Side-chain substitutions in a helical minibinder directed at ClpS

A surface that mixes exposed hydrocarbon with charged groups sets a binder two problems: it must cover the nonpolar side chains closely, yet leave each charge with either water or a polar partner. The site studied here, on the Clp protease adapter ClpS from the Rhizobium/Agrobacterium group, was such a surface. All structures and binding outcomes below were predicted computationally, and none was measured.

The target sequence was: MANQVGLKQQTATKPKVERPKLYKVLLHNDDYTPREFVVLVLKVVFRMGEEASQKVMITAHRMGSCVVVVCPKDVAETKVTEAMDLAKDAEFPLMFTAEPEE

The starting minibinder, of 86 residues, was: SDRELAEGLLEVLAEQLEAGAPAFMLYVTVKILARYAENDPSIRREVLERLEELAGELNPDALHFEAFRESGNVEEYKRKVAEKSQ

Two binder helices faced the site. On helix 1, Leu5, Leu9 and Val12 together covered target Leu40, Val44 and Val45, while Glu15 paired with target Lys43. On helix 2, Phe24 met target Pro34; Met25, Val28 and Ile32 gathered around target Phe37; and Lys31 and Arg35 formed salt bridges with target Glu91 and Asp89, respectively. Each candidate was made from and compared with the baseline, the best design up to that point. Residues belong to the binder unless assigned to the target or to ClpS.

The first candidate combined Glu15Leu with Met25Leu, and its predicted affinity was essentially unchanged. Leu15 gave up the salt bridge with target Lys43, while Leu25 stayed against target Glu36 but no longer reached target Phe37. This suggested that the bridge was dispensable and that another aliphatic side chain could stand in for methionine. The starting design remained the baseline.

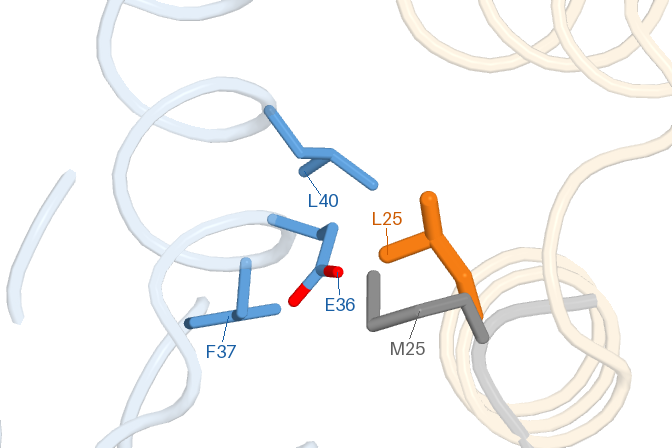
Met25Leu beside ClpS Glu36, Phe37 and Leu40, with the old side chain in gray, the new in orange and target residues in blue. Dashes in these pictures mark polar contacts in a single prediction; the discussion ignores those that don't recur across predictions.

Leu9Phe with Arg35Lys was predicted to be severely damaging. Phe9 retained the contacts with target Leu40 and Val44 and added target Leu86, and Lys35 preserved the bridge to target Asp89. However, Val28 lost target Ala90 and Thr29 lost target Leu40, so the larger ring may have held helix 2 away from the surface.

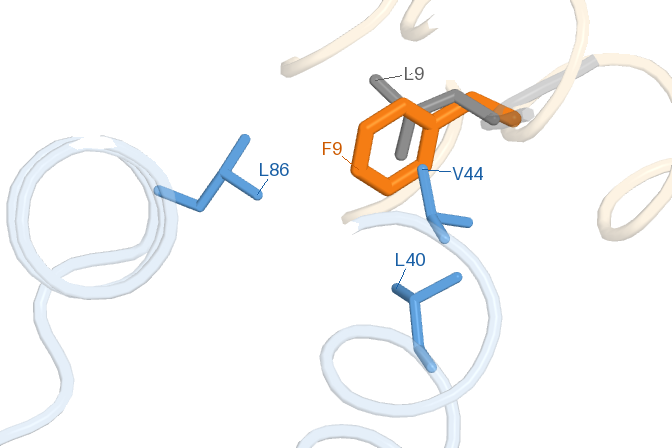
Leu9Phe with ClpS Leu40, Val44 and Leu86.

With Gln16Met and Glu49Ala, predicted affinity was higher, and both mutations entered the baseline. Met16, like the glutamine before it, only grazed target Leu40, and position 49 on helix 3 made no lasting contact in either form. Val12 gained packing against target Lys43, while Lys31 lost a hydrogen bond to the backbone of target Asp89. Methionine may better suit a nonpolar neighbour, but the contacts did not clearly explain the gain.

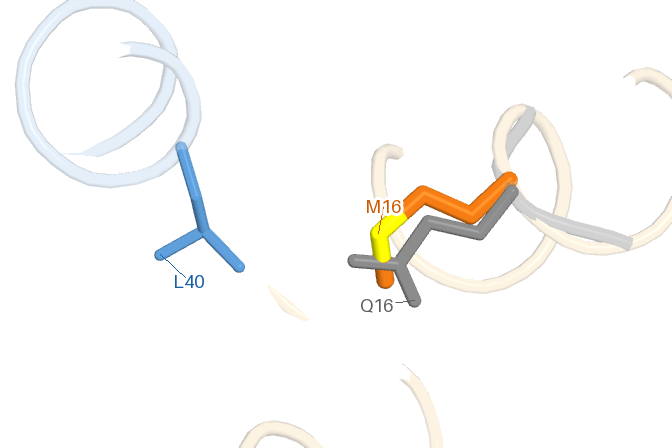
Gln16Met next to ClpS Leu40.

Arg35His and Lys78Ala together lowered predicted affinity. His35 still lay against target Asp89 but formed no salt bridge, and Ala78 removed the bridge that helix 5 of the baseline made to target Glu91. Taking two positive charges from this acidic edge was a plausible cause, although their shares could not be separated.

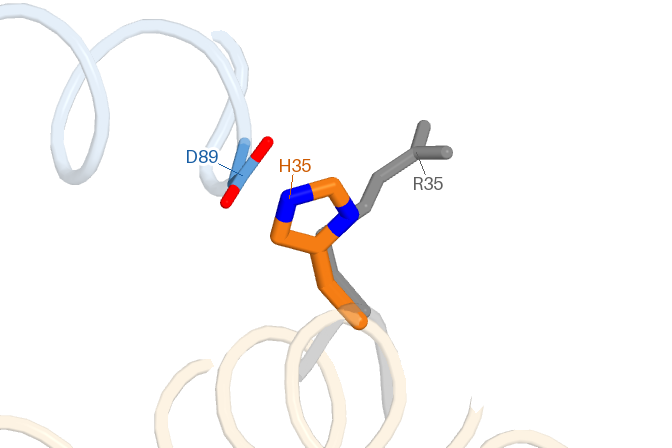
Arg35His next to ClpS Asp89.

The candidate bearing Gly8Phe and Met25Gln had much lower predicted affinity and could not be placed reliably on ClpS. In the baseline, Gly8 had only brushed target Val44, whereas Met25 had rested on target Glu36, Phe37 and Leu40. A polar amide may have been ill suited to that largely nonpolar setting, though an effect of the new ring could not be excluded.

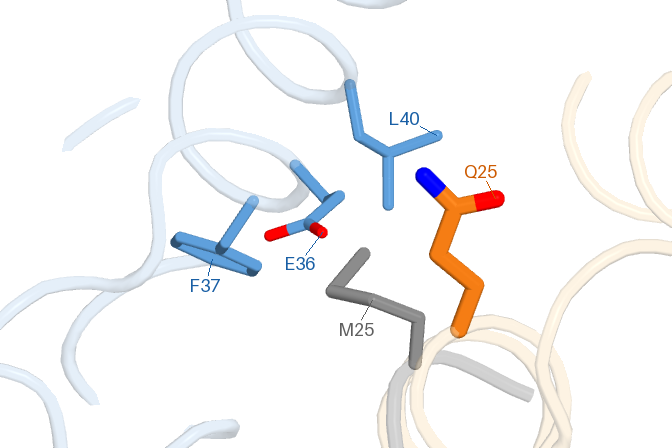
Met25Gln with ClpS Glu36, Phe37 and Leu40.

Ile32Tyr with Lys78Tyr was predicted to be highly damaging, and no dependable bound arrangement emerged. Ile32 had fitted among target Phe37, Leu86, Asp89 and Ala90, and Lys78 had paired with target Glu91. Crowding at the first position, loss of charge at the second, or both could have been responsible.

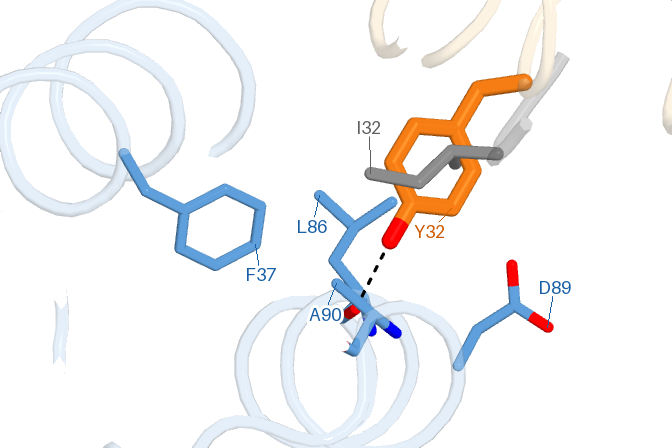
Ile32Tyr with ClpS Phe37, Leu86, Asp89 and Ala90.

For Met25Arg and Arg35Asn, predicted affinity was far lower, and the binder's position was again uncertain. One mutation put a charge where methionine had covered target Phe37 and Leu40; the other removed the charge that had complemented target Asp89. Both were plausible chemical mismatches.

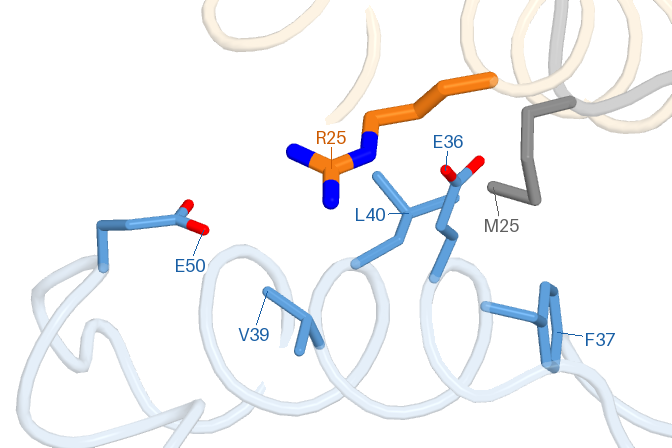
Met25Arg with ClpS Glu36, Phe37, Val39, Leu40 and Glu50.

Combining Gly8Met with Met25Ala sharply lowered predicted affinity. Met8 gained packing against target Val44 and Arg47, but Ala25 retained none of the methionine's contacts, and Leu9, Val12 and Val28 each lost some packing. Alongside the glutamine and arginine candidates, this pointed to a need for a sizeable nonpolar side chain at position 25.

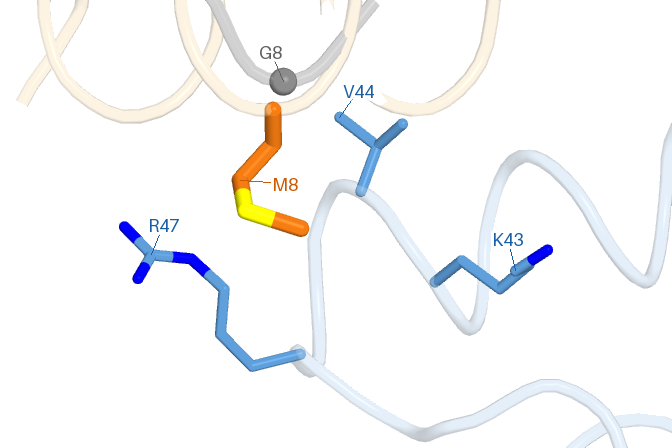
Gly8Met with ClpS Lys43, Val44 and Arg47.

Gly8Pro and Phe24Tyr were predicted to be tolerated, leaving the baseline in place. Pro8 settled against target Val44, and Tyr24 kept the contact with target Pro34 while hydrogen bonding to target Glu36. These additions may have been offset elsewhere, since Leu5 lost target Val45 and Glu4 approached the like charge of target Glu82.

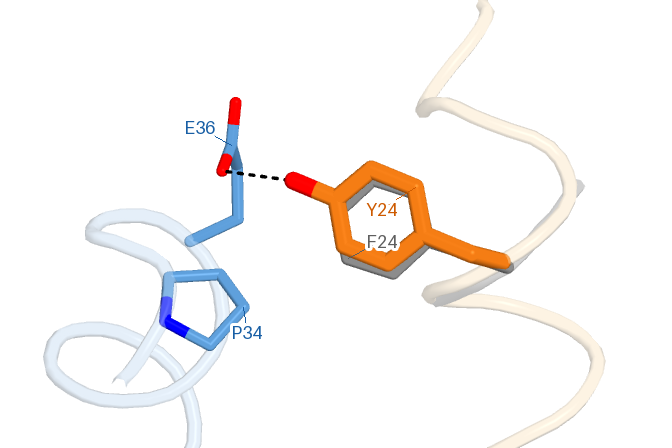
Phe24Tyr beside ClpS Pro34 and Glu36.

Predicted affinity was lower when Glu4Tyr was paired with Ile32Tyr. Tyr4 exchanged a salt bridge to target Arg47 for packing and hydrogen bonds with target Val45 and Arg47. Tyr32 hydrogen bonded to the backbone of target Leu86 but lost target Ala90, and Val28 parted from target Ala90 and Phe92. The new bonds apparently did not compensate for the disturbed fit of helix 2.

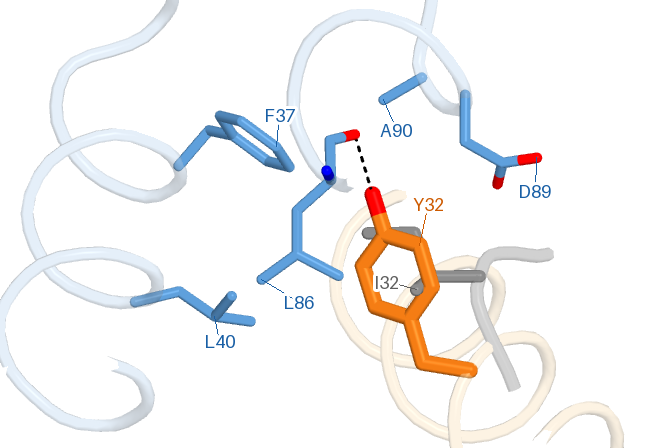
Ile32Tyr with ClpS Phe37, Leu40, Leu86, Asp89 and Ala90.

Arg35Lys with Tyr36Phe was predicted to be damaging. Phe36 kept the contact with target Leu86, but this time Lys35 touched target Asp89 without a salt bridge. Lys31 also lost its bridge to target Glu91, and Ile32 its contact with target Leu86. Arginine's longer reach and broad guanidinium group may have engaged the acidic edge more reliably than lysine did.

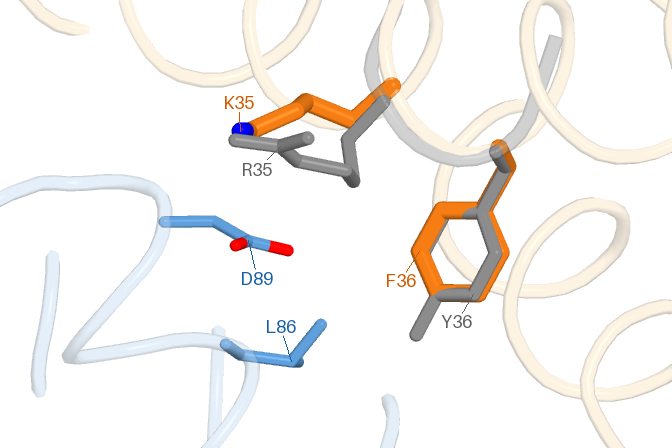
Arg35Lys and Tyr36Phe beside ClpS Leu86 and Asp89.

Glu4Leu and Lys31Leu left predicted affinity about level and were not retained. The salt bridges to target Arg47 and Glu91 that these positions had made both disappeared, and the leucines scarcely reached ClpS. Neither bridge therefore seemed essential, perhaps because exposed ion pairs gain little over interacting with water.

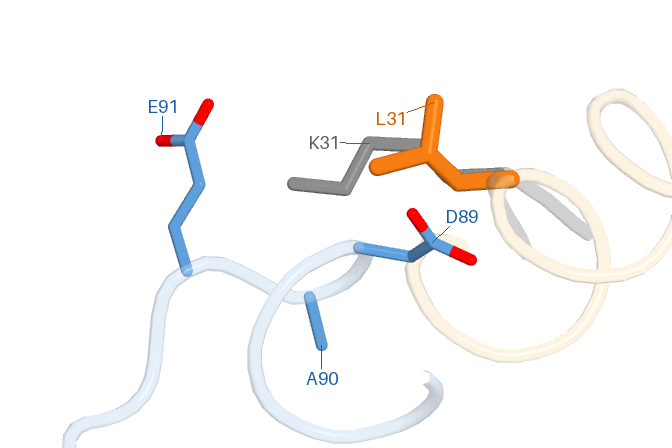
Lys31Leu with ClpS Asp89, Ala90 and Glu91.

The candidate with Leu5Ile and Leu9Trp had much lower predicted affinity. Both new side chains touched more of ClpS than the leucines had, each reaching target Leu86 and the tryptophan also target Phe37. Yet Val12 lost target Lys43 and Val44, and Glu15 lost its salt bridge. As with phenylalanine, bulk at position 9 may have won local contacts at the expense of neighbouring ones.

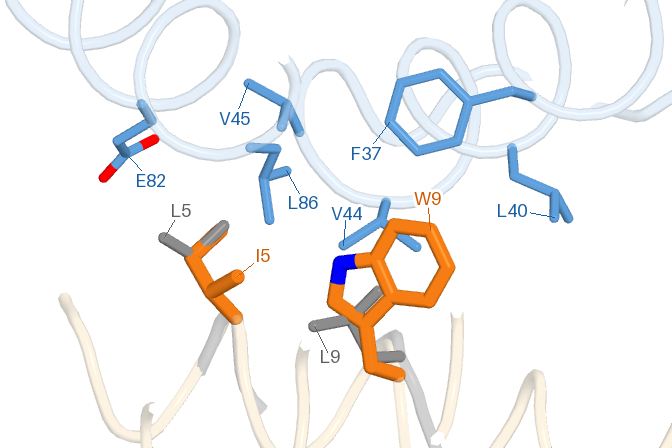
Leu9Trp and Leu5Ile with ClpS Phe37, Leu40, Val44, Val45, Glu82 and Leu86.

Phe24Ala and Ser42Glu were predicted to be damaging. Ala24 no longer reached target Pro34, and position 42 on helix 3 remained off the interface. Met25 also lost target Leu40, and Lys78 its bridge to target Glu91. Removal of the ring, which may have steadied this end of helix 2, was the likelier cause.

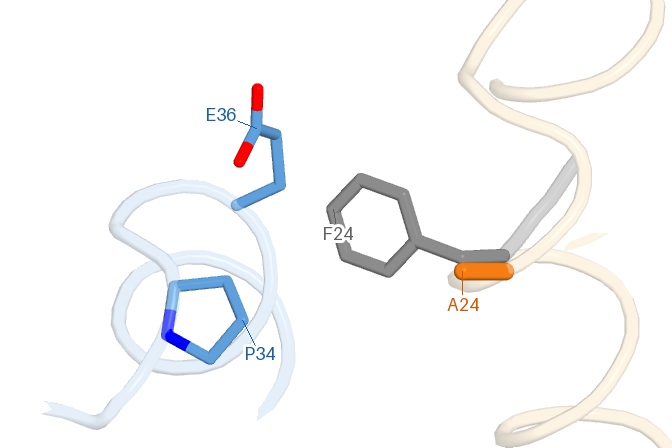
Phe24Ala beside ClpS Pro34 and Glu36.

Gly8Arg with Leu58Phe was predicted to be advantageous, and this candidate became the baseline. Where glycine had hardly met ClpS, Arg8 lay along target Val44 and Arg47 and hydrogen bonded to the backbone of target Lys43. These contacts may have outweighed repulsion from target Arg47. Phe58, in a loop, made no persistent target contact, although an indirect contribution remained possible.

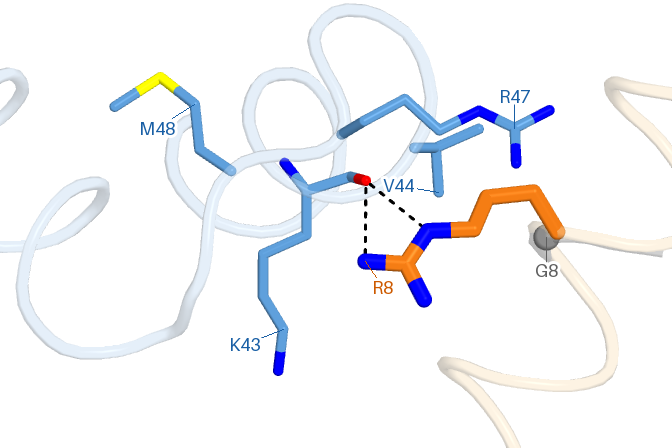
Gly8Arg with ClpS Lys43, Val44, Arg47 and Met48.

Introducing Phe24Leu and Ile32Phe made predicted affinity far lower. Leu24 lost target Pro34. Phe32 kept the partners of isoleucine, but Val28 separated from target Ala90 and Phe92, and Leu9 from target Leu40. The same losses had accompanied Tyr32, suggesting that an aromatic ring fitted poorly here with or without a hydroxyl.

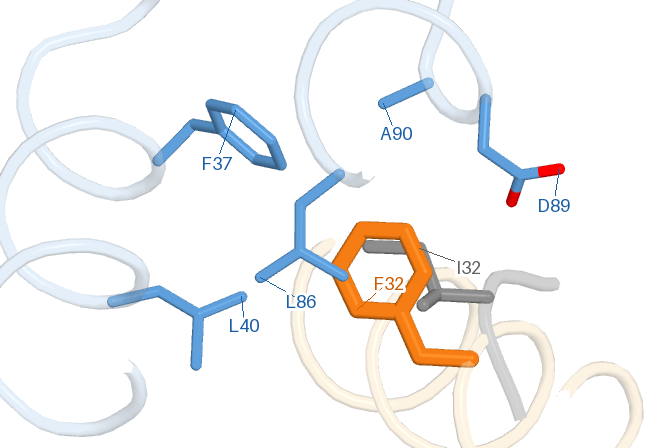
Ile32Phe with ClpS Phe37, Leu40, Leu86, Asp89 and Ala90.

Leu9Asn with Lys31Trp was predicted to be strongly damaging. Asn9 held target Val44 but lost target Leu40, and Trp31 lay against target Ala90 and Glu91 without the former salt bridge. Val28 and Ile32 also lost packing. Since removing the charge at position 31 had been tolerated earlier, the polarity of Asn9 or the bulk of Trp31 seemed more likely responsible.

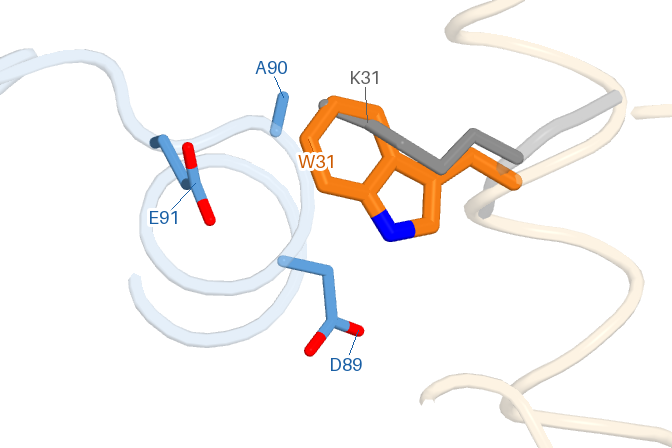
Lys31Trp with ClpS Asp89, Ala90 and Glu91.

Val28Ile and Tyr36Leu were predicted to be tolerated, without displacing the baseline. Ile28 kept valine's contacts with target Phe37, Ala90 and Phe92, although Ile32 lost target Phe37. Leu36 gave up only a marginal contact with target Leu86. Position 28 thus appeared to have room for an extra carbon, and the ring at position 36 seemed unnecessary.

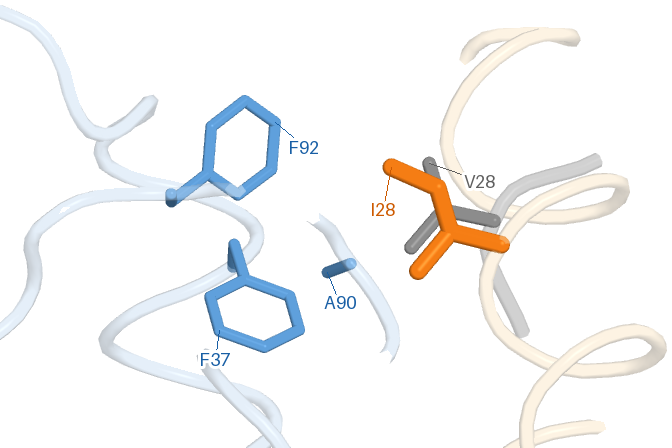
Val28Ile with ClpS Phe37, Ala90 and Phe92.

The best design overall carried Gly8Arg, Gln16Met, Glu49Ala and Leu58Phe. Its predicted affinity was much higher than that of the starting design, and its interface was modelled with confidence.

Its sequence was: SDRELAERLLEVLAEMLEAGAPAFMLYVTVKILARYAENDPSIRREVLARLEELAGEFNPDALHFEAFRESGNVEEYKRKVAEKSQ

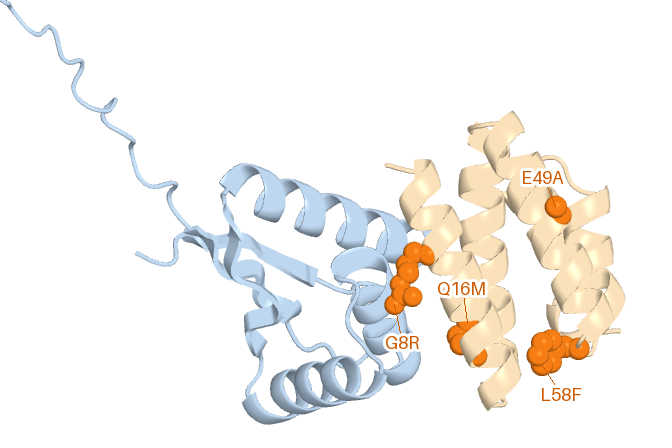
The final complex, with ClpS in pale blue, the binder in pale orange and side chains that differ from the start as orange spheres.

Taken together, the predictions favored a closely fitted aliphatic core, although mutations came in pairs and every positional preference remained an inference. On helix 1, Leu5, Leu9 and Val12 covered the strip formed by target Leu40, Val44 and Val45. On helix 2, the surface around target Phe37 was best served by methionine or leucine at position 25, valine or isoleucine at 28 and isoleucine at 32, with phenylalanine or tyrosine at 24 against target Pro34. Around this core, the predictions favored Arg35 opposite target Asp89, Met16 beside target Leu40 and Arg8 reaching the backbone of target Lys43. Lys78, opposite target Glu91, was replaced only in candidates of lower predicted affinity, whereas positions 4, 15, 31 and 36 each accepted leucine.

The predictions argued against aromatic rings at positions 9 and 32, a polar residue at 9, a small, polar or charged residue at 25, and loss of either the ring at 24 or the arginine at 35. Extra contacts from one enlarged side chain were a poor guide to predicted affinity when its neighbours lost their own fit to ClpS.